# Design review: a minibinder against an HTH LytTR-type domain

The binder covered an exposed strand edge, the neighbouring helix and the C-terminal tail of an HTH LytTR-type domain-containing protein from Bacteroidota. Every structure and binding effect described here was predicted by computation, not measured.

Target sequence: METNLHKNASIKLAGKKKVNPAQVLYLKADVNYTEVFLQDGEKLLVSKTLKELEKRFSCYDFFRTHKSYMVNLNFVTGYQIHEGLLVKLQEDHQVSLSRRRKEIFLDTVSKFLKAG

Starting binder: VNLPGKRLRRIRLVKEGKHKNTPSEIPPDRDVLIFAFEYVDENGNEWVEFEYIDVEGKSREEVERIIREVLALAQ

The predicted pose of the binder on its target:
Amino acid sequence: METNLHKNASIKLAGKKKVNPAQVLYLKADVNYTEVFLQDGEKLLVSKTLKELEKRFSCYDFFRTHKSYMVNLNFVTGYQIHEGLLVKLQEDHQVSLSRRRKEIFLDTVSKFLKAG
Amino acid sequence: VNLPGKRLRRIRLVKEGKHKNTPSEIPPDRDVLIFAFEYVDENGNEWVEFEYIDVEGKSREEVERIIREVLALAQ
Repeated sequence: METNLHKNASIKLAGKKKVNPAQVLYLKADVNYTEVFLQDGEKLLVSKTLKELEKRFSCYDFFRTHKSYMVNLNFVTGYQIHEGLLVKLQEDHQVSLSRRRKEIFLDTVSKFLKAG
Repeated sequence: VNLPGKRLRRIRLVKEGKHKNTPSEIPPDRDVLIFAFEYVDENGNEWVEFEYIDVEGKSREEVERIIREVLALAQ
């Protein structure tokens, strides 16, 4: 059984909507729905909370950086810490990193990059 | 190169070895060097950017030279 991200993997989002997690750059919570940002620039709107979707992404390399954001670690290009907490992603995207998640994020990214 | 308001403080070698999935133009399963370039801005904020160098097929001596050269950029 494969334990890594699969190129043909599919995650059910809501109803008949599905996504390949390898195509997902990050997810953003809004009140009663979640925006799913794809690396090709498309955006899907899903009538599920980020909290619910987080469970469905739990076996892939995603990290909840903030109450409003969850990122694909495969697309992290850097970060900013100290006074402004940001995670930098491919294509000049940035998302917030909460203070509570900072130390876990730094450890996770370090381990992710080393494991390759 | 330094940008206005940001100064390179340190470069760290994060990994030397096979690369699976990263935000890089380098294909997966090649030997890479991954560096963390650490900057500080004029407000004291720390910035980190990951840089990748494809070293597939290079000898140990060549890889060690590249590492020394990249690390020297922060001196």

The binder's third strand paired with the target's strand edge, with binder Glu46, Val48 and Phe50 forming backbone hydrogen bonds to target Ile81, Tyr79 and Thr77, respectively. The binder's first strand and following loop lay along target Leu113, Lys114 and Gly116. Each variant was made from and compared with the reference, the best design up to that point.

## 1. Lys6Glu

Lys6Glu left predicted binding about the same, and the starting design remained the reference. Neither side chain at this binder loop position held a steady target contact, which probably explains why reversing the charge mattered little.

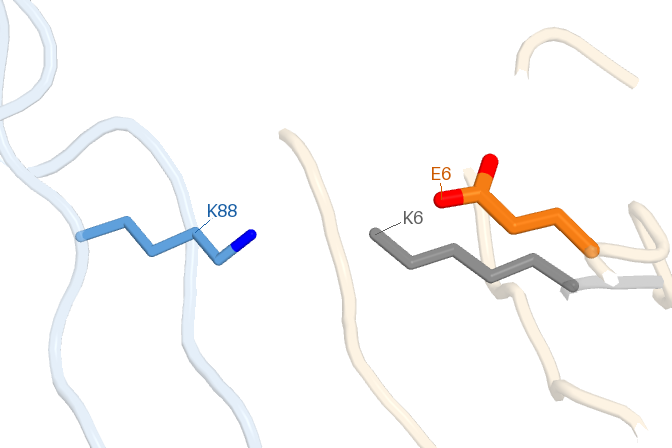
Lys6Glu, with the old side chain in gray, the new one in orange and target Lys88 in blue. Dashes in these pictures mark polar contacts in a single prediction; the discussion ignores those that don't recur across predictions.

## 2. Phe50Val

Phe50Val came out far behind in the prediction and was dropped. The binder's phenylalanine had rested against target Thr77, Gly78 and Tyr79 on the strand, and Val109 and Leu113 on the helix. The variant could not be placed reliably, but valine was probably too short to bridge those surfaces.

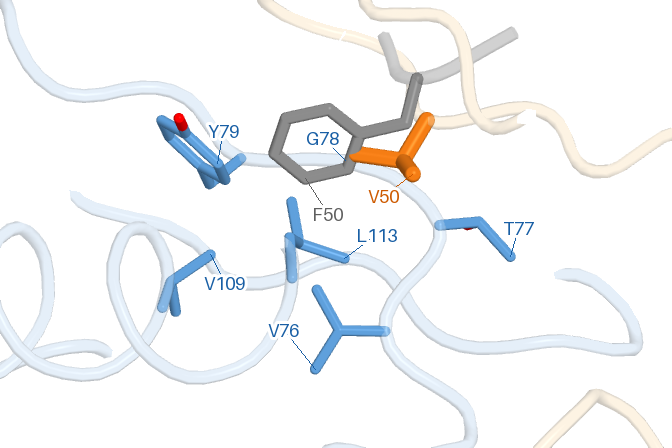
Phe50Val, with target Val76 through Tyr79, Val109 and Leu113.

## 3. Phe50Leu

With Phe50Leu, predicted binding was weaker, so the binder kept Phe50. The binding arrangement was uncertain, leaving the new contacts unknown. Leucine is hydrophobic and longer than valine, but apparently could not replace a broad, flat ring between the target's strand and helix.

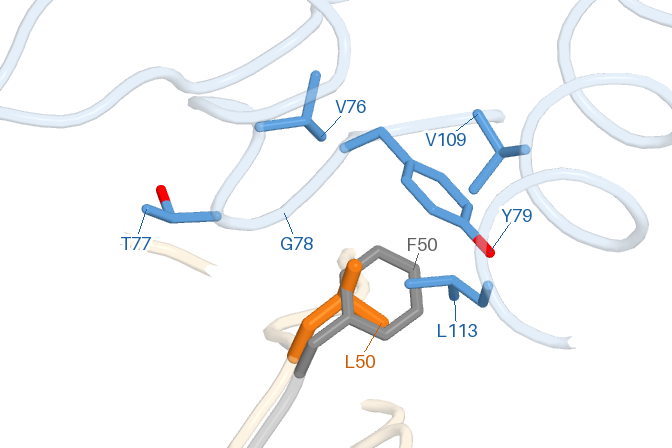
Phe50Leu, shown with target Val76 through Tyr79, Val109 and Leu113.

## 4. Phe50His

Phe50His was inferior by the score and was set aside. No dependable model of the complex emerged. Histidine retains a ring, but a smaller and more polar one, plausibly a poor match for target Val109 and Leu113.

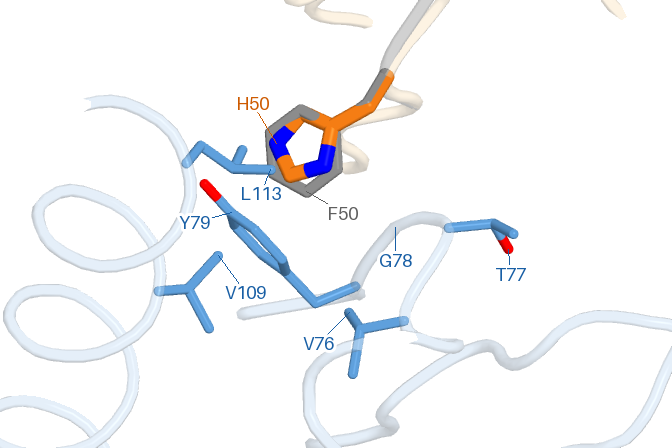
Phe50His and target residues including Tyr79, Val109 and Leu113.

## 5. Lys6Gln

Computed binding held level with Lys6Gln, which was not retained. The neutral amide, like the lysine, had no lasting target contact. Binder Lys15 and Asn45 lost their hydrogen bonds to the backbone of target Lys114 and Glu83, suggesting that those bonds contributed little.

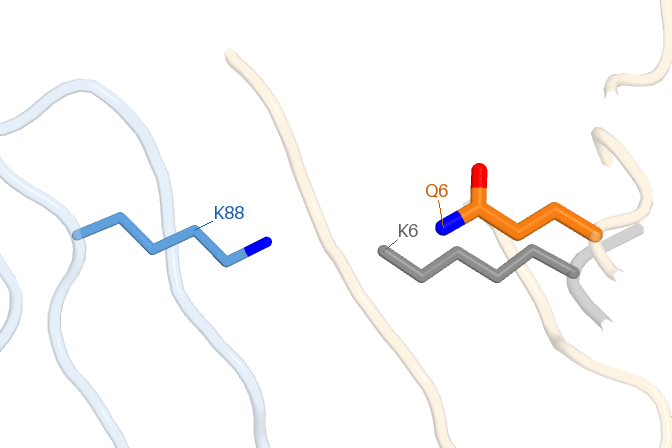
Lys6Gln, with target Lys88.

## 6. Lys20Arg + Asp29Asn

Lys20Arg + Asp29Asn roughly tied with the reference in the prediction, and neither was kept. Binder Arg20 still lay against target Gly116 but lacked the earlier backbone hydrogen bond. Position 29, on the binder's second strand, had no consistent target partner with or without its charge.

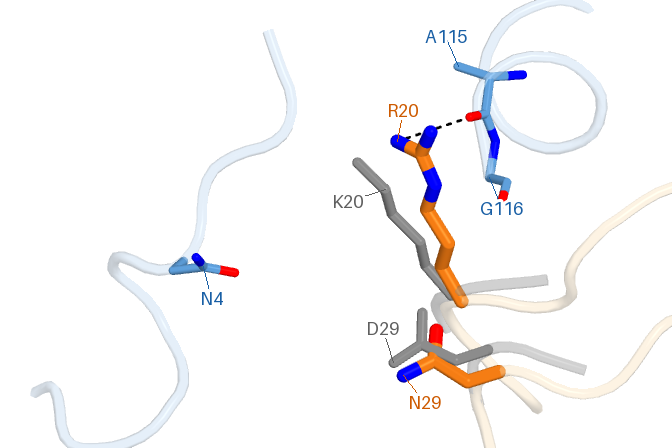
Lys20Arg + Asp29Asn, with target Asn4, Ala115 and Gly116.

## 7. Val48Tyr

Computed binding went down with Val48Tyr, and the reference stood. Binder Val48 had both paired with the backbone of target Tyr79 and nestled against that residue. A bulky phenol may have crowded the strand pairing, although the variant's placement was too uncertain to confirm this.

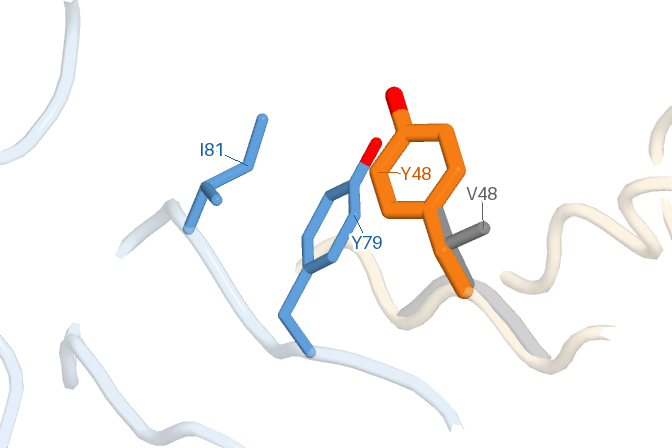
Val48Tyr, with target Tyr79 and Ile81.

## 8. Thr22His

Thr22His made no appreciable difference to predicted binding and was not carried forward. The threonine, in a binder loop, had only grazed target Asn74 and Leu113, and histidine formed no persistent contact. There was probably little to lose.

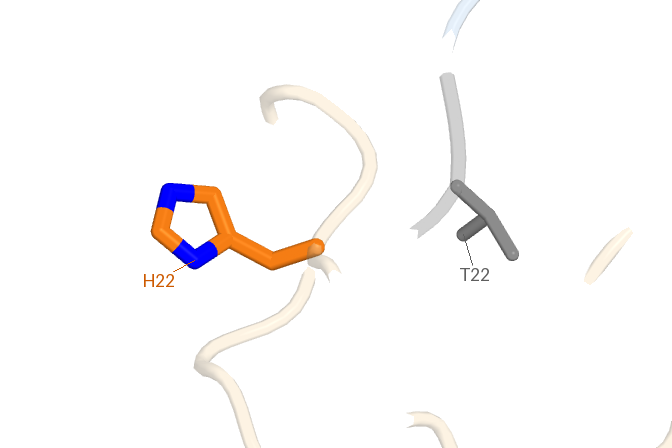
Thr22His, with the old binder overlaid on the new pose and no target residue near enough to draw.

## 9. Glu49Phe

Glu49Phe came out far ahead in the prediction and became the reference. On the binder's third strand, a salt bridge to target Lys88 gave way to packing against the same residue, while binder Pro23 gained contact with target Asn74. An aromatic ring can cover lysine's hydrocarbon stem, and phenylalanine favors strand structure more than glutamate does. Either property may have helped in this particular sequence.

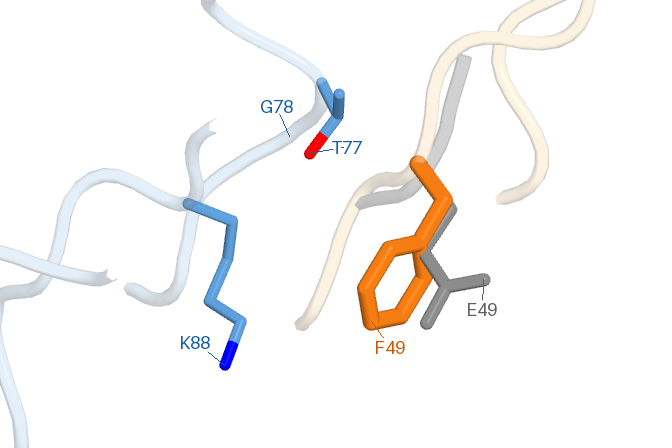
Glu49Phe, with target Thr77, Gly78 and Lys88.

## 10. His19Lys + Glu46Leu

Predicted binding was stronger with His19Lys + Glu46Leu, and both joined Phe49 in the reference. Binder Leu46 preserved the backbone pairing and packing with target Ile81 and also reached His82. Binder Lys19 had no regular contact, whereas histidine had brushed target Gly116.

Elsewhere, the backbone of binder Gly44 gained a hydrogen bond to target His82, while binder Lys15 and Lys20 lost theirs to target Lys114 and Gly116. A nonpolar leucine beside Ile81 offers a plausible explanation, but neither substitution was tested alone.

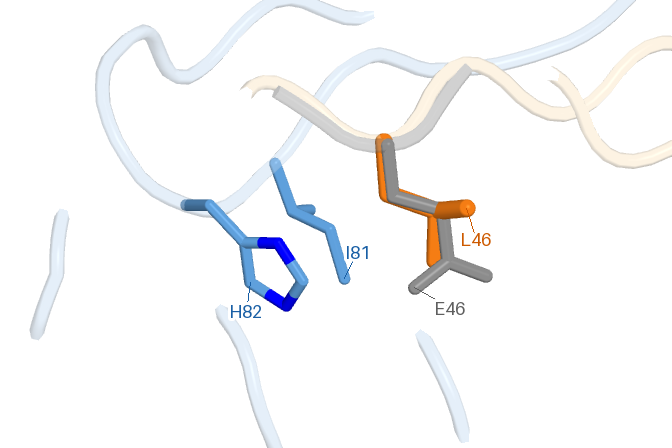
Glu46Leu, with target Ile81 and His82.

## 11. Lys18Arg

Lys18Arg was superior by the score and was carried forward. On the binder's first strand, lysine had made no steady contact, and arginine only skimmed target Gly116. Neighbouring binder Lys19 now hydrogen-bonded to the backbone of target Phe112 and leaned on Leu113. Binder Lys15 switched its hydrogen bond from the backbone of target Ala115 to that of Lys114, and binder Pro23 lost contact with target Asn74 and Phe75. Arginine's own contact did not explain the gain, which may have come from a shift in how the strand sat.

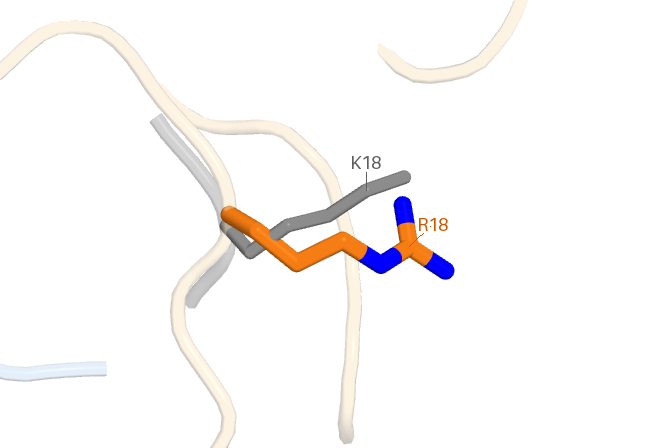
Lys18Arg, with no target residue close enough to draw.

## 12. Phe49Glu

The reversion Phe49Glu left computed binding essentially unchanged, so Phe49 stayed. Glutamate restored the salt bridge to target Lys88 while maintaining packing there. Binder Trp47 also met Lys88, and binder Lys20 regained its backbone bond to target Gly116.

The large advantage of phenylalanine in variant 9 therefore appeared to depend on context. The intervening substitutions may have secured the interface enough for either side chain to serve.

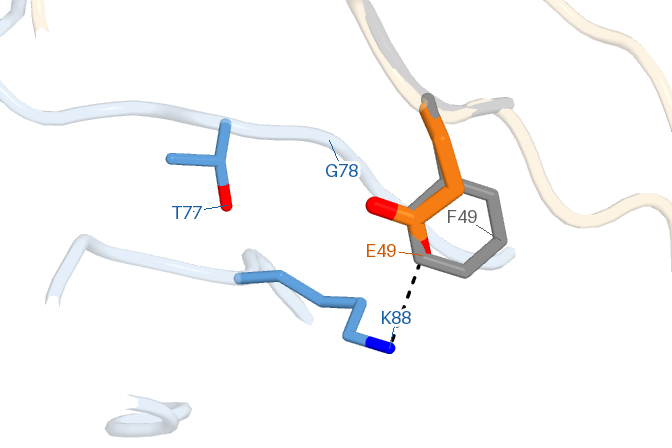
Phe49Glu, with target Thr77, Gly78 and Lys88.

## 13. Pro28Leu + Gly44Gln

Pro28Leu + Gly44Gln was about even by the score and was not adopted. Binder loop position 28 had no stable target contact before or after. Position 44 kept its hydrogen bond to target His82, a bond made through the binder's backbone and so available to either residue.

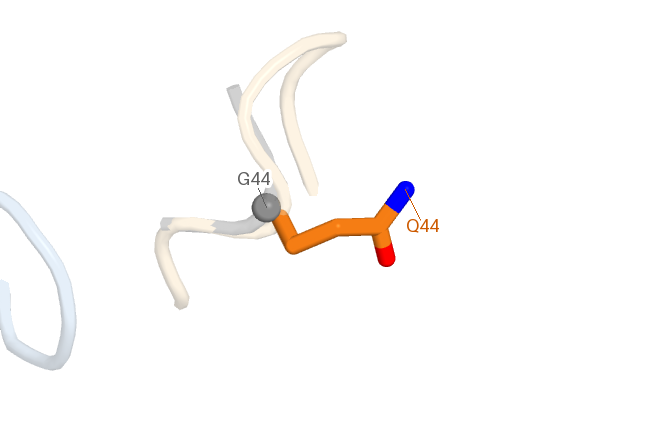
Gly44Gln, with no target residue within drawing range.

## 14. Lys19Arg + Lys20Arg

Predicted binding stayed much the same with Lys19Arg + Lys20Arg, leaving the reference in place. Binder Arg19 hydrogen-bonded to the backbone of target Phe112 and Leu113, instead of Phe112 and Ala115, and added packing against Phe112. Binder Arg20 exchanged packing against target Gly116 for a backbone bond and reached Thr3, while binder Lys15 gained a bond to target Ala115. These additions may have been too exposed to water to yield a net benefit.

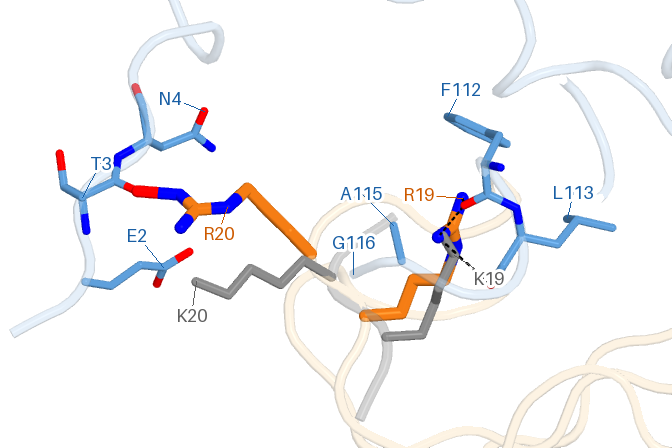
Lys19Arg + Lys20Arg, with target residues including Thr3, Phe112, Leu113, Ala115 and Gly116.

## 15. Phe50Asp

Computed binding went down sharply with Phe50Asp, which was discarded. The variant had no trustworthy placement. Aspartate removed the ring that had spanned target Tyr79, Val109 and Leu113, and burying its charge in that largely nonpolar patch would probably be costly.

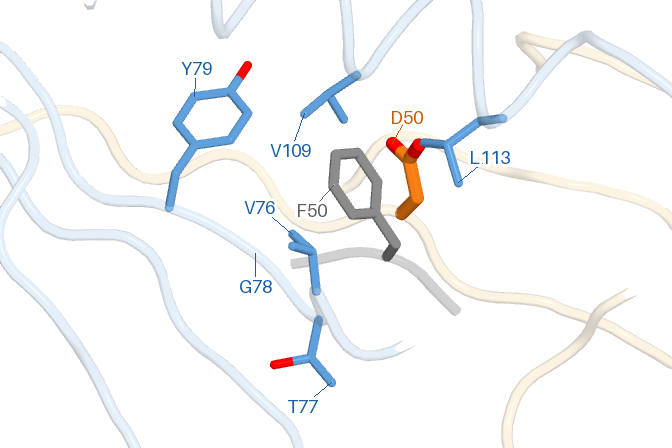
Phe50Asp overlaid on the earlier design's pose, with target Val76 through Tyr79, Val109 and Leu113.

## 16. Lys15Leu

Lys15Leu came out about level in the prediction and was not kept. Leucine, on the binder's first strand, still rested against target Lys114, but its side chain could not hydrogen-bond to that residue's backbone. Binder Lys19 also lost its packing against target Leu113. As in variant 5, the Lys15 bond seemed dispensable.

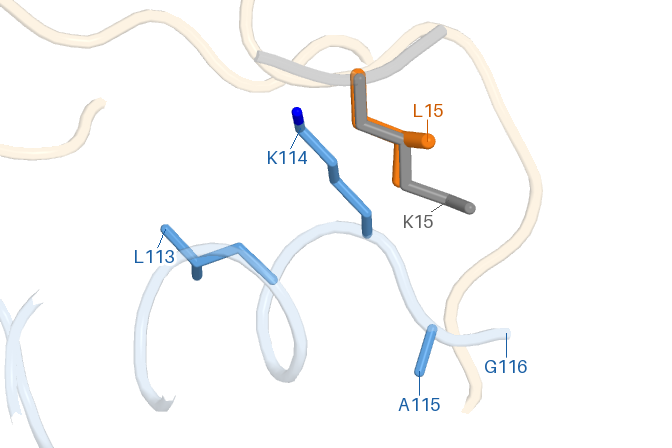
Lys15Leu, with target Leu113 through Gly116.

## The final design and what the target favors

The best design was variant 11, carrying Lys18Arg + His19Lys + Glu46Leu + Glu49Phe. Its predicted binding was far stronger than that of the starting design, and its interface was modelled with confidence.

Final binder: VNLPGKRLRRIRLVKEGRKKNTPSEIPPDRDVLIFAFEYVDENGNLWVFFEYIDVEGKSREEVERIIREVLALAQ

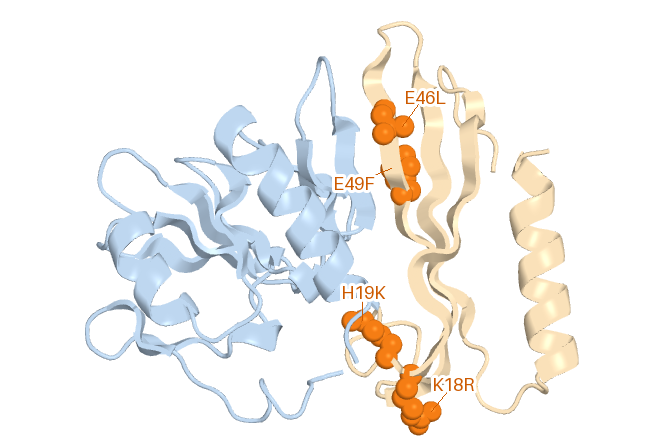
The final complex, with the target in pale blue, the binder in pale orange and the substituted side chains as orange spheres.

The predictions favored a binder strand paired with target Thr77, Tyr79 and Ile81. Along it, they favored phenylalanine at binder position 50, reaching target Val109 and Leu113, and a compact valine at 48. Leucine at 46, beside target Ile81, was favored jointly with lysine at 19. At binder position 49, facing target Lys88, phenylalanine helped greatly at first, but glutamate served about equally in the final background.

Near the target's C-terminal end, the predictions favored arginine at binder position 18, perhaps indirectly. Extra polar contacts with the tail brought no evident gain, nor did the substitutions at binder positions 6, 22, 28 and 29. The changes to avoid were tyrosine at 48 and smaller aliphatic, polar or charged replacements for Phe50.